# Interface edits in a minibinder against an IS110 family transposase

The starting design is a 91-residue helical minibinder that lies across a largely helical surface of an IS110 family transposase from Actinomycetes. All structures and binding outcomes here are computed, not measured.

Target sequence: MHKDTDPAVIVGIDTHADTHHLAVITSYGRPLVDLKIPATPAGYRQALDTITKYPRVDKVGIECTGSYGAGITREFTAAGYRVVEVNRPNKFDRRRQGKTDQFDAYVAAEAVLSGRATAIPKSNDGLVQSLRVLRTTRTSAVRDRTATINQITTMLVAGPDNLREKYRGLTTAKLITTLAATRPPAEPITASESTAVALRLLARRYKFLNEQATDLTHQITRLLKEHAPALMDVYGAGPDSIAQLLITAGDNPERLRSERHFAALAGASPIPASSGKTNRHRLNRGGDRQANSALHRIILVRMHYEQRTRDYVERRIDEGKSKREIMRCLKRYLARELFPLIVATLKPVQSRSSA

Starting binder: MLSEDDRELLEKVRDLLRRRGFNFAKFRISSLLRSQRNNKDLEEELGFIFKFLLETAPDEIDEDEEVQDFFFELSSVFFRKGFFFFFFDFF

Below, residues numbered up to 91 are the binder's, and higher numbers are the target's. Binder helix 2 rests Phe24 and Phe27 against Ile149, Thr153 and Val157. Helix 3 runs from Thr172 past Arg145 to His296, while helix 4 meets His304, Lys323 and Arg324. This design is the first reference, meaning the best so far.

## Round 1: Glu55→Ser

Binding is evaluated for Glu55→Ser, which is predicted to hurt it. Glu55 lies against Val142 and forms a salt bridge with Arg145, whereas serine only grazes Val142 and Thr146. The short, neutral side chain probably lacks the reach and charge this site favors. The edit is dropped.

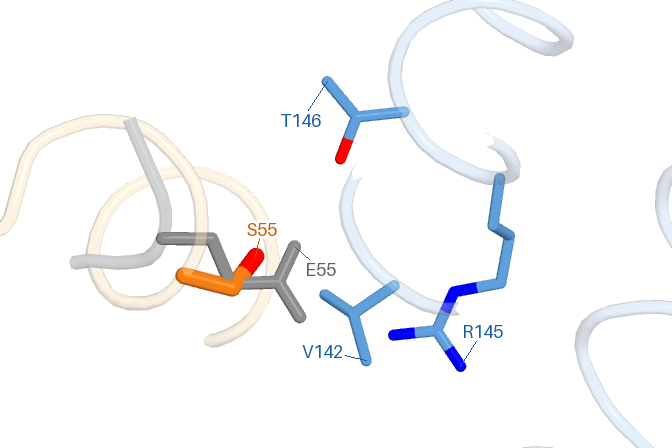
Glu55→Ser beside Val142, Arg145 and Thr146, with the old side chain gray, the new one orange and target residues blue. The close-ups each come from a single predicted structure, whose polar contacts are dashed; the discussion ignores those that don't recur across predictions.

## Round 2: Asp41→Thr, Glu45→Tyr and Glu73→Ile

This variant is predicted to bind far worse than the reference. It removes two salt bridges, Asp41 to Lys174 and Glu73 to Lys323, along with the Glu45 carboxylate that hydrogen-bonds to Thr172. The variant cannot be placed reliably, so its contacts are unknown. Losing these polar anchors is a plausible cause, but no single edit can be blamed. The reference stands.

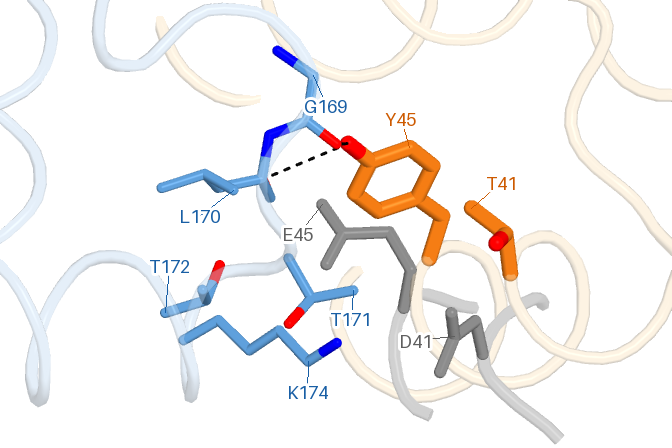
Glu45→Tyr and Asp41→Thr near target residues Gly169 to Thr172 and Lys174.

## Round 3: Pro58→Val

Per the model, Pro58→Val probably does not alter affinity. Proline in helix 3 only brushes Ser293, while valine settles against it, and Arg37 gains packing against Gly169. These small additions seem to count for little, and the edit is not kept.

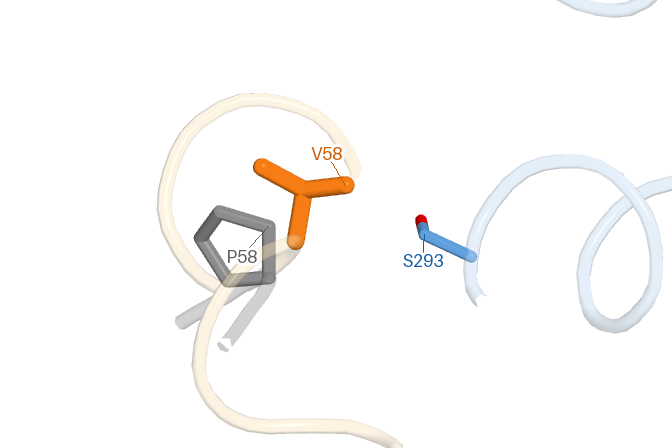
Pro58→Val next to target Ser293.

## Round 4: Phe48→Asn, Thr56→Val and Pro58→Ala

Built from the reference, this variant is by far the weaker binder in the prediction. Beforehand, Phe48 covers Thr172, Thr56 meets Thr146 and Pro58 skims Ser293. Afterwards, no dependable binding arrangement emerges. Trading an aromatic ring for a small polar amide may remove important packing, although the three effects are not separated. All are discarded.

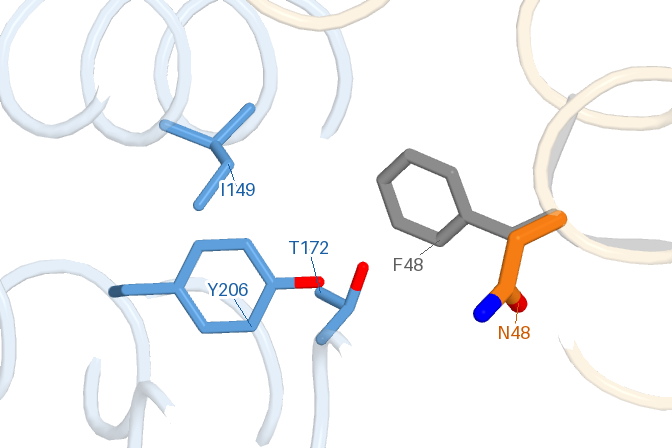
Phe48→Asn among target Ile149, Thr172 and Tyr206.

## Round 5: Ser31→Asn, Pro58→Val and Phe84→Lys

Following these edits, the modelled complex shows improved binding. Asn31 just reaches Gly169 and Leu170, where serine has no stable contact. Position 58 moves from a light touch on Ser293 to packing against Gln290, and Lys84 leans on Tyr305 as phenylalanine does. Elsewhere, Asp62 gains a salt bridge with Lys331.

Since Pro58→Val alone is neutral, the gain presumably needs at least one of the other edits. All three enter the new reference.

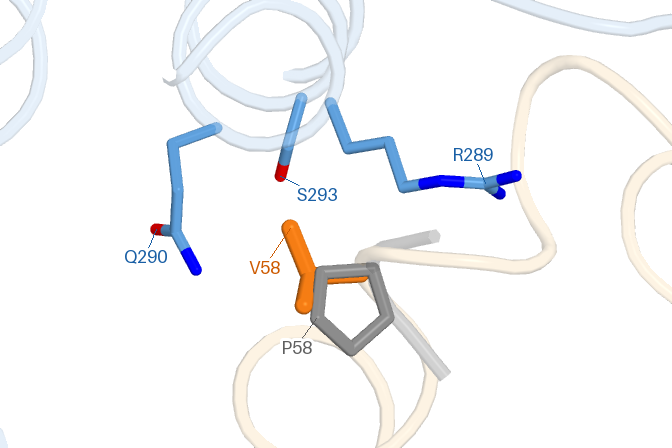
Pro58→Val with target Arg289, Gln290 and Ser293.

## Round 6: Arg37→Tyr

With Arg37→Tyr, the target is expected to be held more tightly. In this binder loop, arginine hydrogen-bonds to the Gly169 backbone. Tyrosine bonds to the backbones of both Gly169 and Leu170 and rests against Thr171, while Asp69 gains a salt bridge with Lys323. A rigid ring bearing a hydroxyl probably suits this target loop by offering packing and hydrogen bonding together. The edit is carried forward.

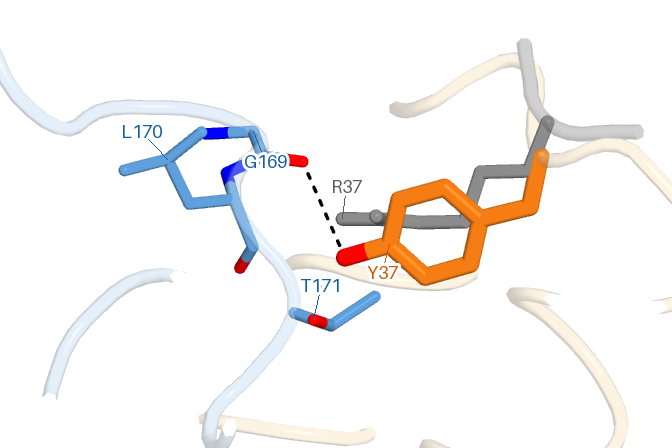
Arg37→Tyr at target Gly169, Leu170 and Thr171.

## Round 7: Phe87→Val

On evaluation, Phe87→Val neither helps nor hurts predicted binding. Phe87, in the binder's tail, lies on Val301 and Tyr305, whereas valine finds no lasting partner. Ser75 also swaps its hydrogen bond to His304 for packing. The ring's contacts appear dispensable, and the reference is unchanged.

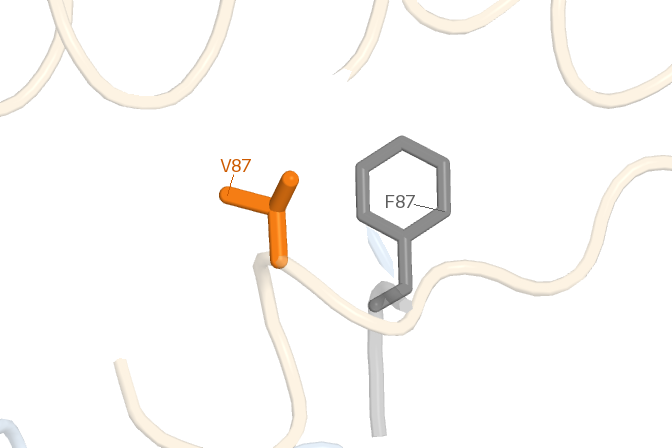
Phe87→Val, with the old binder laid onto the new pose and no target residue close enough to draw.

## Round 8: Phe52→Tyr, Gln68→Leu and Phe79→Tyr

This variant binds the target better in the model. Tyr52 in helix 3 retains the ring's packing against Thr146 and Ile149 and adds a hydrogen bond to Asn150. In helix 4, position 68 leaves His296 for Lys323, Arg324 and Met327, whose long side chains offer leucine nonpolar surface. Tyr79 stays on Arg310 but exchanges contact with His304 and Tyr305 for hydrogen bonds to Gln307 and Asp311.

Elsewhere, Phe50 gains Val301 and His304, Phe24 shifts from Thr153 to Thr172, and Glu44 and Val58 lose some packing. The hydroxyls and the leucine may all contribute, but none is tested alone. The three edits join the reference.

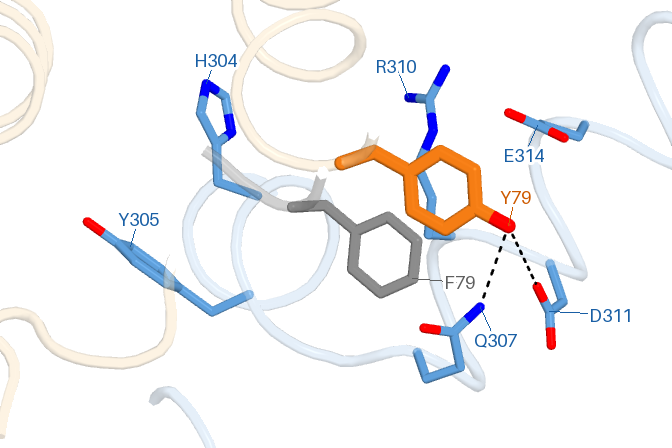
Phe79→Tyr among target residues including His304, Tyr305, Gln307, Arg310 and Asp311.

## Round 9: Ser35→His

The model suggests that Ser35→His leaves affinity about the same. The larger histidine lies against Arg168 and Gly169, which the loop serine scarcely reaches. However, Tyr37 loses its packing against Gly169 and its bond to Leu170, so gain and loss may cancel. Ser35 stays.

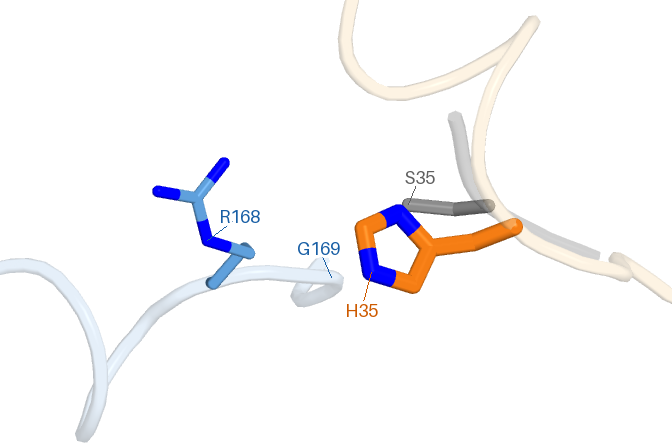
Ser35→His beside target Arg168 and Gly169.

## Round 10: Thr56→Val

Made from the reference, the Thr56→Val variant is computed to be neither stronger nor weaker. Both similarly sized side chains only graze Thr146, so the hydroxyl seems unimportant. Asn31 and Phe91 gain contacts, and Ser75 loses a backbone hydrogen bond. The edit is not kept. Its neutrality points toward the other edits in round 4, although the background now differs.

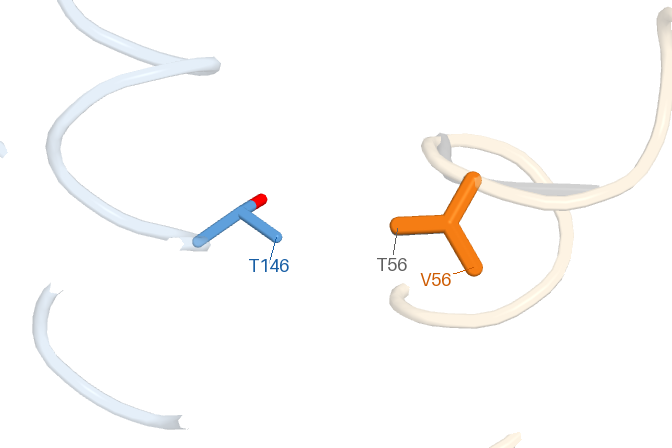
Thr56→Val next to target Thr146.

## Round 11: Arg28→Gln, Phe87→Ile and Phe91→Ile

After these edits, the complex shows essentially unchanged predicted binding. Gln28 preserves arginine's hydrogen bond to the Leu170 backbone but loses the one to Thr172. Position 87 has no persistent contact in either design, and Ile91 gives up only glancing ones, including those with Gly238 and Val301. Added packing by Phe27 and Thr56 may offset hydrogen bonds lost here and at Asn31 and Tyr37. The reference is retained.

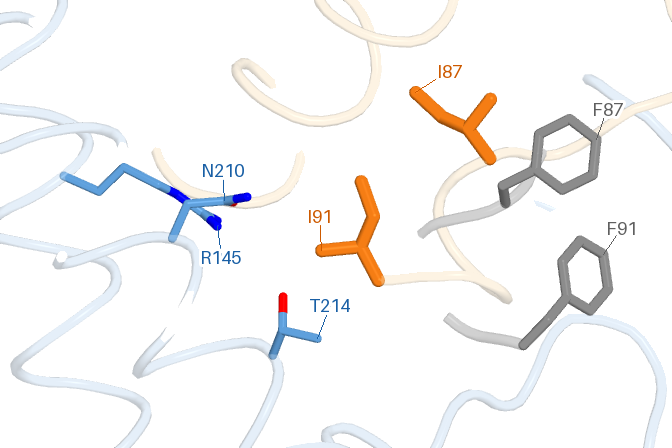
Phe91→Ile and Phe87→Ile with target Arg145, Asn210 and Thr214, the old binder laid onto the new pose.

## Round 12: Ser35→Asp, Glu55→Asp and Asp89→Glu

Should these edits be adopted, the target is expected to be held about equally tightly. Asp55 maintains both the Val142 contact and the Arg145 salt bridge that serine loses in round 1, suggesting that charge matters more than exact length. Asp35 turns a faint contact with Arg168 into a salt bridge, while Glu89 loses aspartate's bridge to Arg138. Asn31 and Tyr37 also shed contacts as Arg34 and Thr56 gain them. The changes may balance, and none is kept.

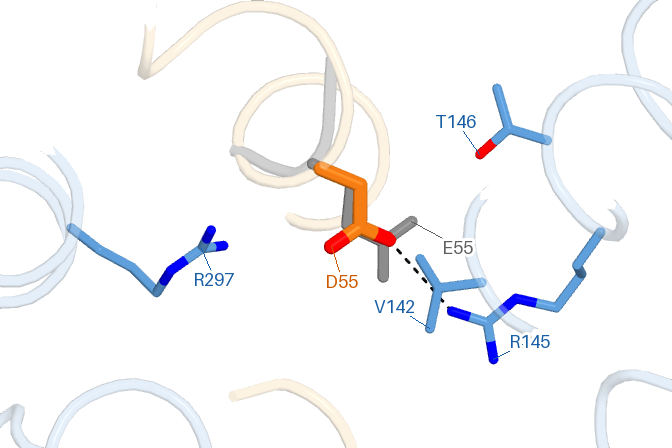
Glu55→Asp with target Val142, Arg145, Thr146 and Arg297.

## Round 13: Asp41→Glu, Glu45→Leu and Ile61→Glu

Binding is evaluated for this combination, which is predicted to hurt it severely. Glu41 and Leu45 make no stable contact, forfeiting the Lys174 salt bridge, the packing on Thr171 and the hydrogen bonds to Thr172. Glu61 pairs with Arg289 but gives up isoleucine's packing against His296 and Leu300 and its backbone bond to Arg324. Asn31 and Tyr37 loosen too. As in round 2, disruption around Thr172 is a likely cause, though position 61 may share the blame. The edits are rejected.

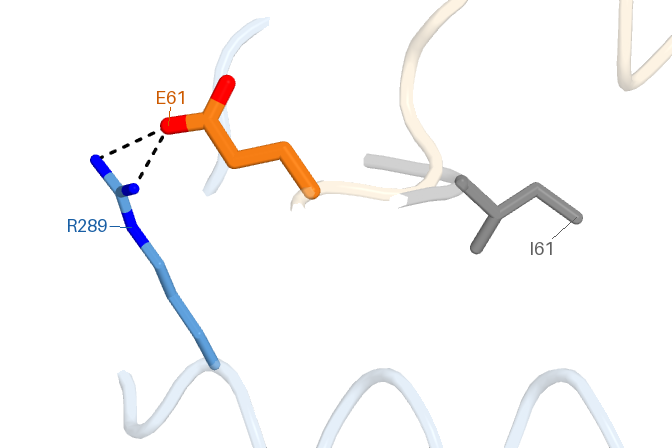
Ile61→Glu near target Arg289, with the old binder laid onto the new pose.

## The final design and what the predictions favor

The best design is the round 8 reference, predicted to bind far better than the start, with a confidently modelled interface. It carries Ser31→Asn, Arg37→Tyr, Phe52→Tyr, Pro58→Val, Gln68→Leu, Phe79→Tyr and Phe84→Lys.

Final binder: MLSEDDRELLEKVRDLLRRRGFNFAKFRISNLLRSQYNNKDLEEELGFIFKYLLETAVDEIDEDEEVLDFFFELSSVFYRKGFKFFFFDFF

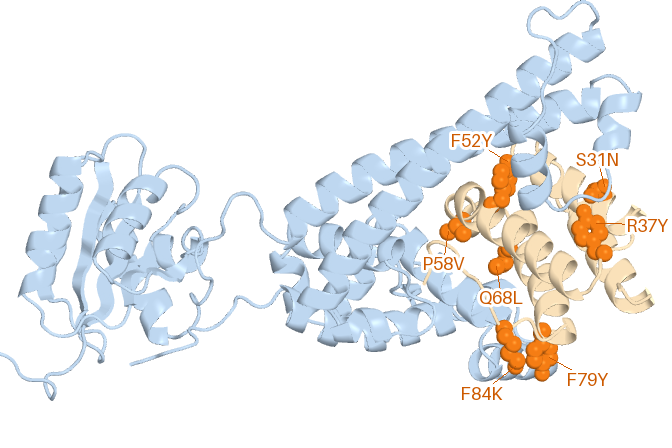
The final complex, with the target pale blue, the binder pale orange and side chains that differ from the start as orange spheres.

The predictions favor acidic binder residues opposite the target's basic and polar groups: Asp41 at Lys174, Glu45 at Thr172, and glutamate or aspartate at position 55 facing Arg145. They favor tyrosine where a ring can pack while its hydroxyl finds a partner, most clearly at position 37 and, within a combined change, at 52 and 79. Nonpolar Phe48, Ile61 and Leu68 supply packing, although none is tested alone, as do the unedited Phe24, Phe27, Phe50 and Phe72.

The substitutions tried at positions 28, 35, 87, 89 and 91, and Thr56→Val alone, make little predicted difference. The changes to avoid are a short, neutral residue at 55 and combinations that disturb the Asp41 and Glu45 pair or put polar side chains in place of Phe48 or Ile61.